The binder covers a mostly helical surface of a DUSAM domain-containing protein from Myxococcaceae, running from the polar, charged residues at the start of the chain to hydrophobic side chains on later helices. The sequence shown may be just one domain of that protein.

Target: MPDQRDWDAVSDLDRDLRNGTALEITEELRDLLRRTAVDVAIPAAEAERALQREADAATLTTEVARRIREGSRRLSRALTESTRRQEAGDMNGARQALRDAQAVEVVPLYVDIAQIQLESLDGD

The binder is a nanobody of 118 residues.

Starting design: QVQLVESGGGLVQAGGSLRLSCAASRSLFRFFVIGWYRQAPGKQRELVADISSSGSTNYADSVKGRFTIARDNAKNTAYLQMNSLKPEDTAVYYCNAALGRDTEPGLWGQGTQVTVSS

The two are predicted to dock like this:
């Protein structure tokens, strides 16, 4: 399971980049980006290539942060809609809201959370 | 299914303590960042404390050293221990569950009133 501290750190770095703060390429930053790129399904070889240049490392940071942000928003919206449909008695619709989000998701954690909730709706 | 229920509010004398609880659905609780927010009359809702899925905590400056947030994933419950309470801590306290600190908060509880008398 991804480390939430890692994801917070990469999101903070992306915010800093958008605000004009340059990345300092340290070994700690490289290790962070290696872990978080894998967390969001960026191939390890692609991440290693990006770490060769400061501009590419900045782009990698931004892409990792984007996948986290968009994925969490997409899944949160799907959970809200699924809950609304379940409360209205529409169990097939509740499942479909989760499957629709899962079908477009690339981040493994968010795919897994959707699956866990789908299995919970089928439990009993 | 991802409903949040707060409890533990009440009336307490200044200097006293309260423990708030936030219980949630067991299927997804472990993935959430759990936060406590408060809103005093005429003021905007403000973050008091949050705790990530990995246990990392964050506190508003006004409560550091007095409040402690904790989570028990086995019980799908988060707690806010509030010590050395002051009249300015009087507010409705809300539990929030979100999939990240930098996203729109997903789910809110109904709130529990905390009143601290002089």
């Amino acid at each position: 399971m991804p480390d939430q501290r890692d994801w917070d750190a990469v999101s903070d770095l992306d915010r800093d980049l958008r605000n004009g703060t340059a990345l300092e390429i340290t070994e700690e930053l490289r290790d962070l980006l290696r872990r978080t790129a894998v967390d969001v399904a960026i191939p390890a070889a692609e991440a290693e290539r990006a770490l060769q240049r400061e501009a590419d490392a900045a782009t990698l940071t931004t892409e990792v942060a984007r996948r986290i942000r968009e994925g969490s928003r997409r899944l949160s919206r799907a959970l809200t809609e699924s809950t609304r449909r379940q409360e209205a008695g529409d169990m097939n619709g509740a499942r479909q809201a989760l499957r629709d989000a899962q079908a477009v998701e690339v981040v493994p954690l968010y795919v897994d959370i959707a699956q866990i909730q789908l299995e919970s709706l089928d439990g009993d | 299914q991802v409903q949040l229920v707060e409890s533990g509010g009440g009336l307490v004398q200044a200097g006293g303590s309260l423990r708030l609880s936030c219980a949630a659905s067991r299927s997804l609780f472990r993935f959430f960042v759990i936060g406590w927010y408060r809103q005093a009359p005429g003021k905007q809702r403000e973050l008091v404390a949050d705790i990530s899925s990995s246990g990392s905590t964050n506190y508003a400056d006004s409560v550091k050293g007095r409040f402690t947030i904790a989570r028990d994933n086995a019980k799908n419950t988060a707690y806010l221990q509030m010590n050395s309470l002051k009249p300015e801590d009087t507010a409705v306290y809300y539990c929030n569950a979100a999939l990240g600190r930098d996203t729109e908060p997903g789910l809110w509880g109904q709130g529990t009133q905390v009143t601290v008398s002089s």

Numbering is sequential along each chain and follows no antibody scheme. Every structure and binding effect here is computed, not measured. Each variant is compared with its parent, the best design so far.

## Variant 1: Phe31Leu and Gly100Ser

The binder's Phe31, in CDR1, rests against the target's Met1, Leu109, Ile113 and Ile116, while Gly100 in CDR3 makes no lasting contact. Together these swaps seem to hurt predicted binding badly.

The variant has no reliable docked position. Leucine may fill the hydrophobic patch too sparsely, or CDR3 may need glycine's flexibility. The starting design stays.

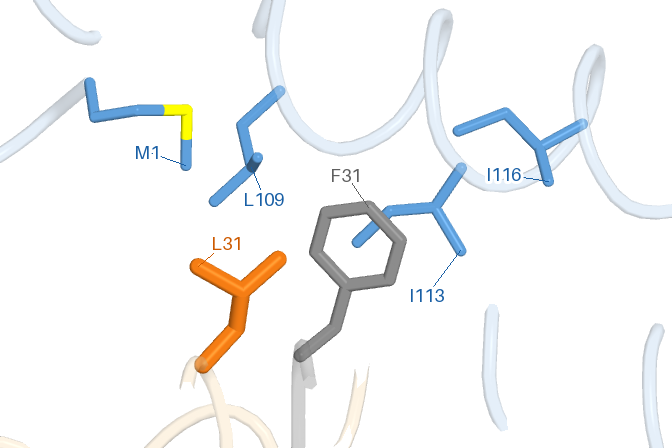
Phe31Leu beside the target's Met1, Leu109, Ile113 and Ile116, with the old side chain gray, the new one orange and target residues blue. Only one of the repeated predictions is pictured each time, with dashes for its possible hydrogen bonds; a bond that most other predictions lack is treated as absent in the text.

## Variant 2: Ser56Asp and Arg101Ser

Ser56 in CDR2 has no regular partner, and Arg101 in CDR3 forms a salt bridge with the target's Asp8. The prediction is greatly impaired binding.

Again no dependable pose emerges. Removing a positive charge and adding a negative one probably suits this acidic stretch of the target poorly.

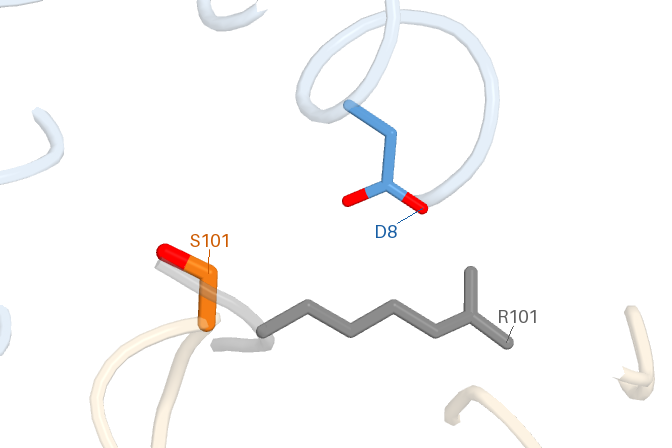
Arg101Ser near the target's Asp8, with the variant laid onto the parent's pose.

## Variant 3: Ser54Ile

Ser54 in CDR2 just brushes the target's Gln4 and Arg5. With this swap, binding is expected to be poorer.

Isoleucine sits more fully against both residues, but extra contact need not help. A branched hydrocarbon probably covers their polar groups without offering hydrogen bonds in return.

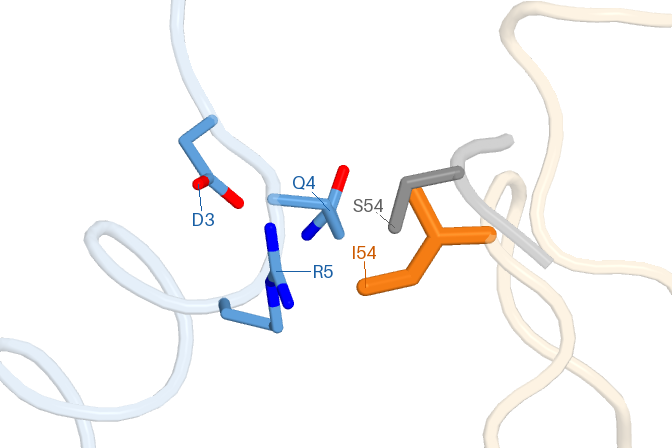
Ser54Ile beside the target's Asp3, Gln4 and Arg5.

## Variant 4: Glu104Tyr and Gly106Leu

In CDR3, Glu104 grazes the target's Arg73 and Gly106 grazes Thr80. The variant is predicted to bind less tightly than the parent.

Leu106 settles on the target's Ser76 and Leu79, Tyr104 only skims Ser76, and the binder shifts. That movement, or losing an acid near Arg73, may outweigh the new packing.

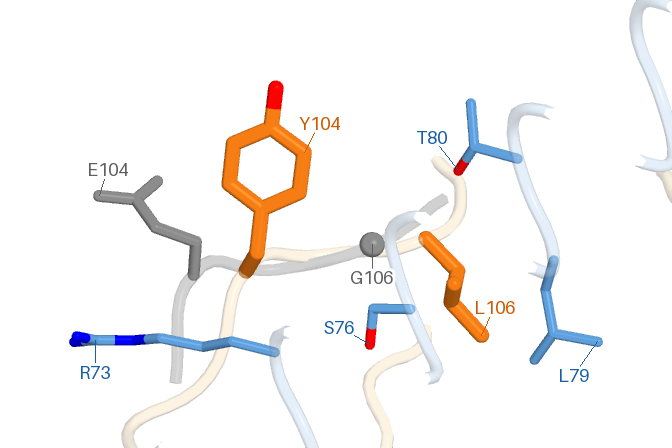
Gly106Leu and Glu104Tyr near the target's Arg73, Ser76, Leu79 and Thr80.

## Variant 5: Val33Ile and Ser53Arg

Val33 in CDR1 has no steady partner, and Ser53 in CDR2 lightly touches the target's Gln4. The computed result is much stronger binding, and this variant becomes the parent.

Arg53 lies against the target's Met1, Gln4 and Trp7, and hydrogen-bonds to Gln4 and the backbone of Pro2. The binder's Ser54 gains a hydrogen bond to Asp3, while Ile33 just reaches Gln4. Arginine plausibly fits because it combines a long packing surface with hydrogen-bond donors, though this pair cannot apportion the credit.

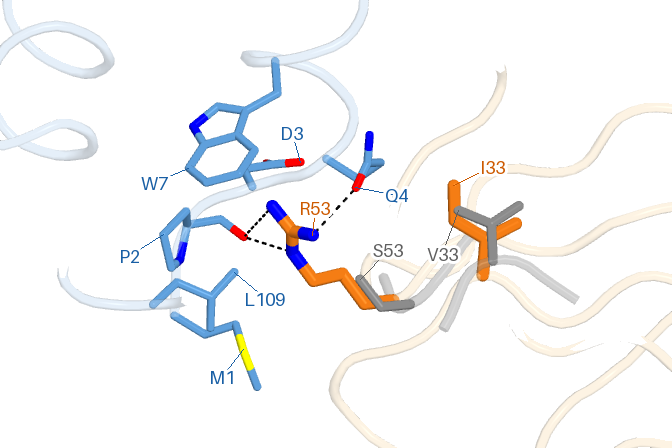
Ser53Arg and Val33Ile near the target's Met1, Pro2, Gln4 and Trp7.

## Variant 6: Leu28Gly and Pro105Ser

Leu28 in CDR1 leans on the target's Ile113, Ile116 and Gln117, while Pro105 in CDR3 has no lasting contact. The pair seems to do severe harm to modelled binding.

Gly28 barely reaches the target's Gln117, and Ser105 skims Ser76. The binder's Arg53 and Ser54 lose their hydrogen bonds to Pro2 and Asp3. Proline may have been holding CDR3 in shape, but the two swaps are not separated here.

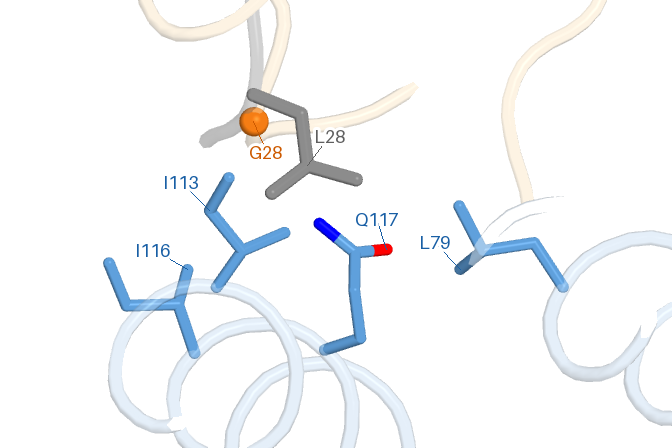
Leu28Gly near the target's Ile113, Ile116 and Gln117.

## Variant 7: Phe31Tyr and Thr103Arg

Phe31 occupies its hydrophobic patch, and Thr103 in CDR3 rests on the target's Ser72 and Arg73. The prediction is sharply impaired binding.

Tyr31 keeps the same neighbours, but Arg103 finds no steady partner, and the binder's Arg53 loses Met1 and Pro2. Arg101 gains a salt bridge to the target's Asp12 while nearing the like-charged Arg15. A hydroxyl in a greasy patch could be costly, as could a positive charge near Arg73.

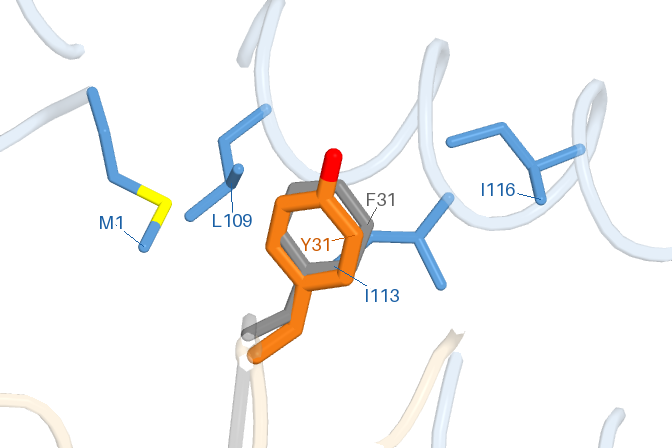
Phe31Tyr against the target's Met1, Leu109, Ile113 and Ile116.

## Variant 8: Gly106Phe

In the current parent, Gly106 makes no consistent contact. With phenylalanine here, binding is expected to be better, so the swap is carried forward.

The ring lies on the target's Ser76 and Leu79, probably burying helix surface that glycine leaves open. Elsewhere, the backbone of the binder's Ser54 hydrogen-bonds to Arg5, and its Asp102 forms a salt bridge with Arg15.

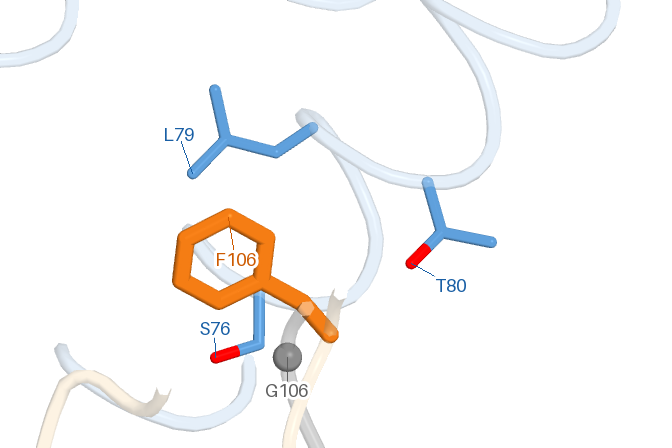
Gly106Phe beside the target's Ser76, Leu79 and Thr80.

## Variant 9: Phe31Met and Ser56Glu

Phe31 spans its usual patch, and Ser56 now rests on the target's Arg5. The variant is predicted to bind less tightly than the parent.

Met31 keeps the target's Ile113 and Ile116 but loses Met1 and Leu109. Glu56 forms a salt bridge with Arg5, yet sits close to the like-charged Asp8, and the bonds just gained by the binder's Ser54 and Asp102 disappear. Thinner packing and repulsion may both contribute.

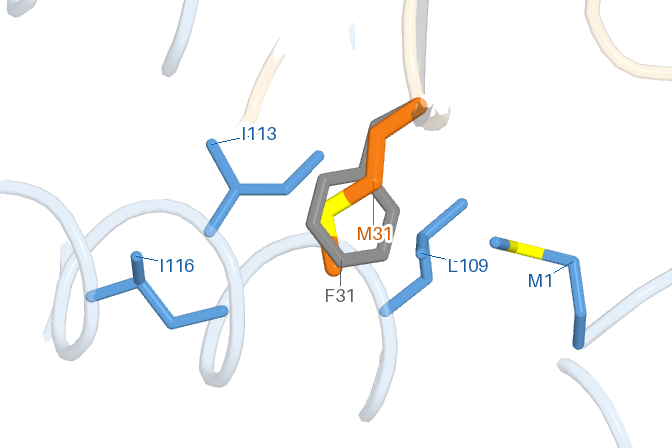
Phe31Met near the target's Met1, Leu109, Ile113 and Ile116.

## Variant 10: Ile33Phe and Ser52His

Ile33 and CDR2's Ser52 both lie against the target's Gln4. In the computation, these swaps greatly weaken binding.

Phe33 still meets Gln4, but His52 only brushes Gln4 and Asp8. The binder's Arg53 loses Met1 and Pro2, and Ser54 loses Asp3, despite new salt bridges elsewhere. The rings probably crowd the space around Gln4 and displace CDR2.

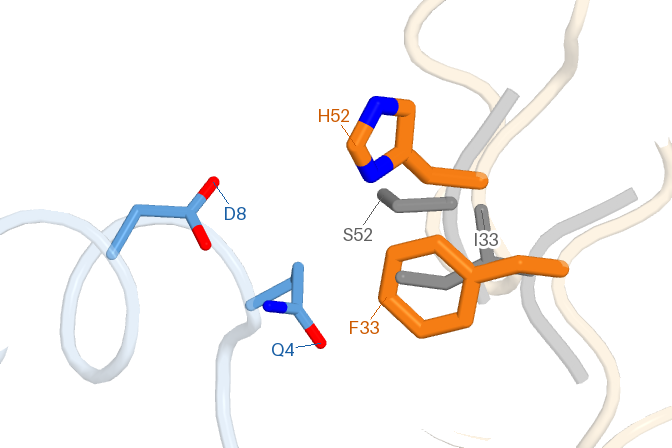
Ser52His and Ile33Phe near the target's Gln4 and Asp8.

## Variant 11: Arg53Gln and Phe106Thr

Arg53 engages the target's Met1, Pro2, Gln4 and Trp7, while Phe106 covers Ser76 and Leu79. This pair seems very damaging to predicted binding.

Gln53 retains only a hydrogen bond to Gln4, and the binder's Ser54 loses its bonds to Asp3 and Gln4. Thr106 hydrogen-bonds to the target's Ser76 and still meets Leu79. Both replacements are smaller, and their polar contacts apparently cannot make up for what is lost.

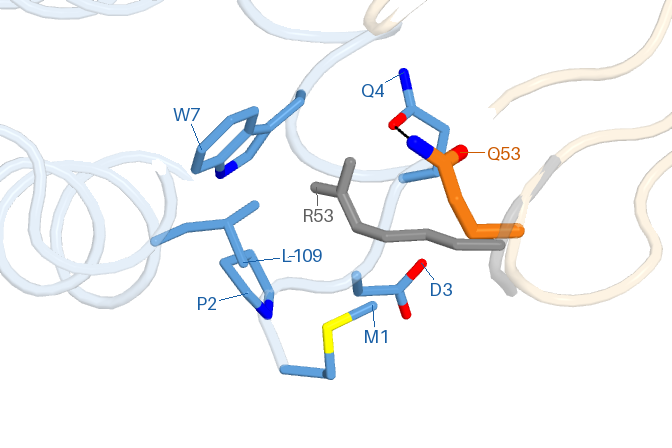
Arg53Gln near the target's Met1, Pro2, Gln4 and Trp7.

## Variant 12: Arg53Ser

Here the only change is to Arg53, with its packing and hydrogen bonds at the start of the target chain. The prediction is heavily impaired binding.

Serine merely grazes Met1 and Gln4, and the binder's Ser54 loses its bonds to Gln4 and Arg5. This single swap isolates the value of arginine, which appears to hold the target directly and to position its own neighbours.

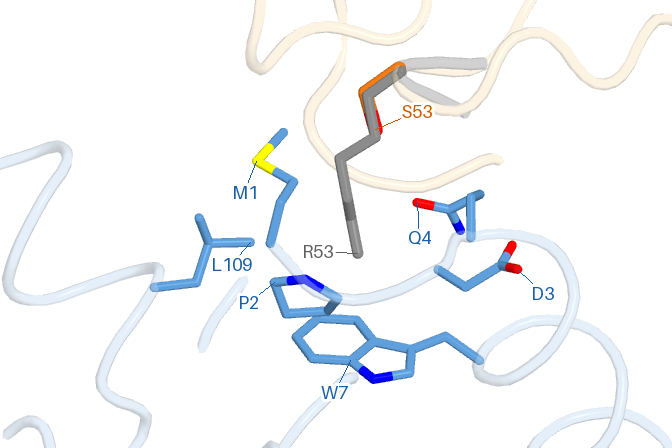
Arg53Ser near the target's Met1, Pro2, Gln4 and Trp7.

## Variant 13: Arg101Thr

Arg101 makes its salt bridge with the target's Asp8. With threonine in its place, binding is expected to be poorer.

Thr101 still hydrogen-bonds to Asp8, while the binder's Ile33 loses Gln4 and Ser54 loses Arg5. A short, neutral donor seems only a partial substitute for a charge pair.

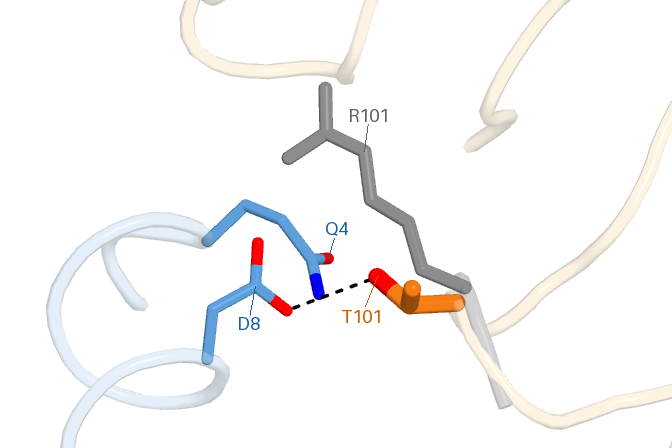
Arg101Thr near the target's Gln4 and Asp8.

## Variant 14: Ser54Asn and Phe106Ile

Ser54 hydrogen-bonds to the target's Asp3, Gln4 and Arg5, and Phe106 lies on Ser76 and Leu79. The variant is predicted to bind less tightly than the parent.

Asn54 rests on Asp3 without any of those bonds, while Ile106 keeps the ring's neighbours. The lost hydrogen bonds are the more visible cause, though isoleucine may also cover less surface.

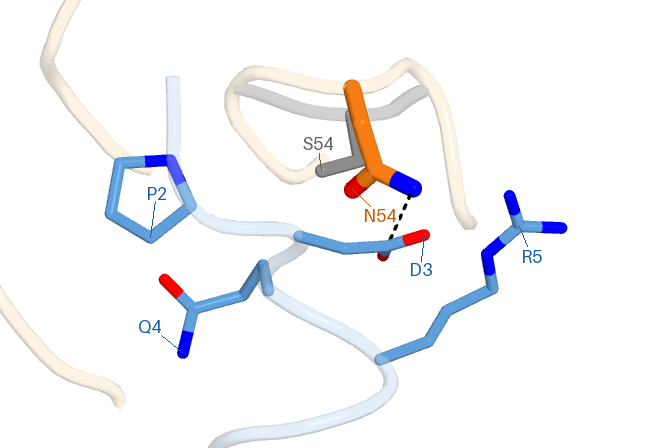
Ser54Asn beside the target's Pro2, Asp3, Gln4 and Arg5.

## Variant 15: Ser56Arg

Ser56 sits against the target's Arg5. The computation suggests that this swap weakens binding.

Arg56 forms a salt bridge with Asp8, and the binder's Arg101 gains one with Asp12. However, its Leu28, Ile33 and Arg53 lose their packing on Ile113, Gln4 and Met1, respectively. The new charge pairs seem to come at the expense of overall fit.

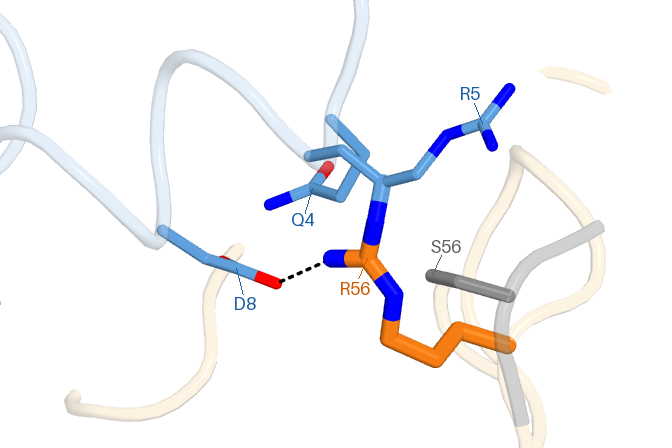
Ser56Arg near the target's Gln4, Arg5 and Asp8.

## Variant 16: Ile33Val and Arg53Ser

Ile33 rests on the target's Gln4, and Arg53 reaches Met1, Pro2, Gln4 and Trp7. Restoring both starting residues seems to hurt modelled binding badly.

Val33 has no steady contact, Ser53 skims Gln4, and the binder's Ser52 and Ser54 also lose contacts. Arg53Ser alone causes a large predicted loss, so this says little about position 33.

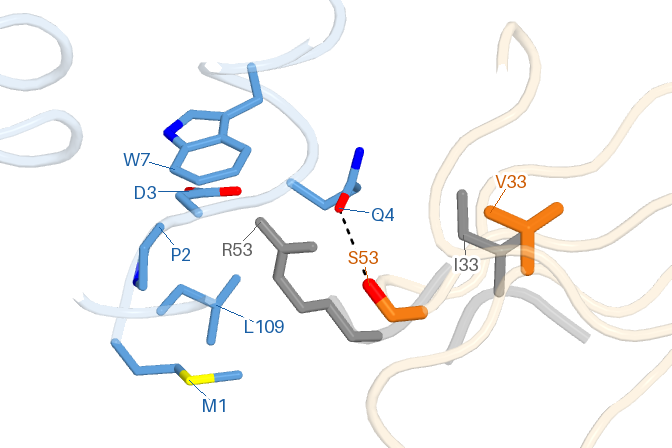
Arg53Ser and Ile33Val near the target's Met1, Pro2, Gln4 and Trp7.

## Variant 17: Leu28Gly and Asp102Gln

Leu28 lies on the target's Ile113, Ile116 and Gln117, and Asp102 in CDR3 pairs with Arg15. The prediction is improved binding, and both swaps are kept.

The new residues make only faint contacts, Gly28 with Ile116 and Gln117, and Gln102 with Arg73. The gains lie elsewhere: the binder's Arg26 hydrogen-bonds to Thr83, the Ser27 backbone bonds to Gln117, and Leu99 reaches Leu79. Meanwhile Ile33 loses Gln4 and Phe106 loses Ser76. Glycine may let CDR1 settle differently, though neither swap is tested alone. Leu28Gly also appears in variant 6, so its effect may depend on context, or Pro105Ser may explain that loss.

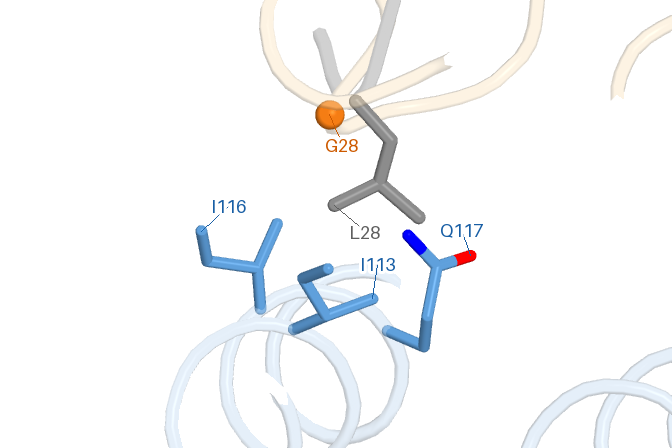
Leu28Gly near the target's Ile113, Ile116 and Gln117.

## What this target wants

Variant 17 is the best design overall, carrying Leu28Gly, Val33Ile, Ser53Arg, Asp102Gln and Gly106Phe. Its interface is modelled with confidence, and it is predicted to bind far better than the starting design.

Final design: QVQLVESGGGLVQAGGSLRLSCAASRSGFRFFIIGWYRQAPGKQRELVADISRSGSTNYADSVKGRFTIARDNAKNTAYLQMNSLKPEDTAVYYCNAALGRQTEPFLWGQGTQVTVSS

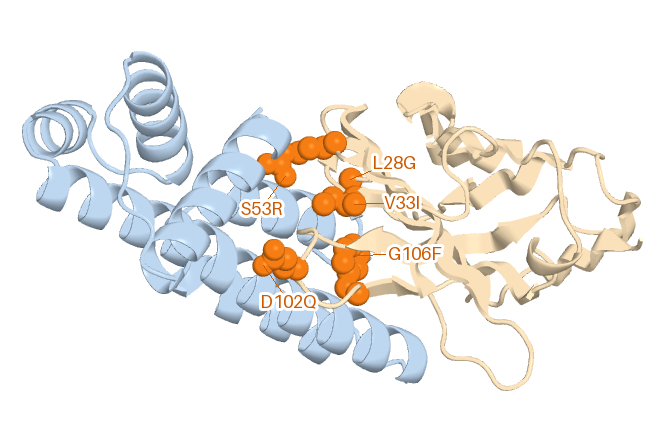
The final complex, with the target pale blue, the binder pale orange and side chains that differ from the start as orange spheres.

The predictions favor a long hydrogen-bond donor at binder position 53, where arginine grips the start of the target chain, with small serines around it at 52, 54 and 56. They favor a positive charge at 101, facing the target's Asp8, and phenylalanine at 106, over its Leu79. Phenylalanine also appears to suit position 31, against the target's Met1, Leu109, Ile113 and Ile116, although every replacement there comes with a second swap. The binder's Leu99 and Thr103 contact the helix from Ser72 to Leu79, and its Arg26 and Ser27 add hydrogen bonds to Thr83 and Gln117.

The predictions argue against shortening Arg53, neutralizing Arg101, crowding the target's Gln4, enlarging Ser54 or placing either charge at binder position 56. They also give no reason to chase a new salt bridge when it disturbs the surrounding packing and hydrogen bonds.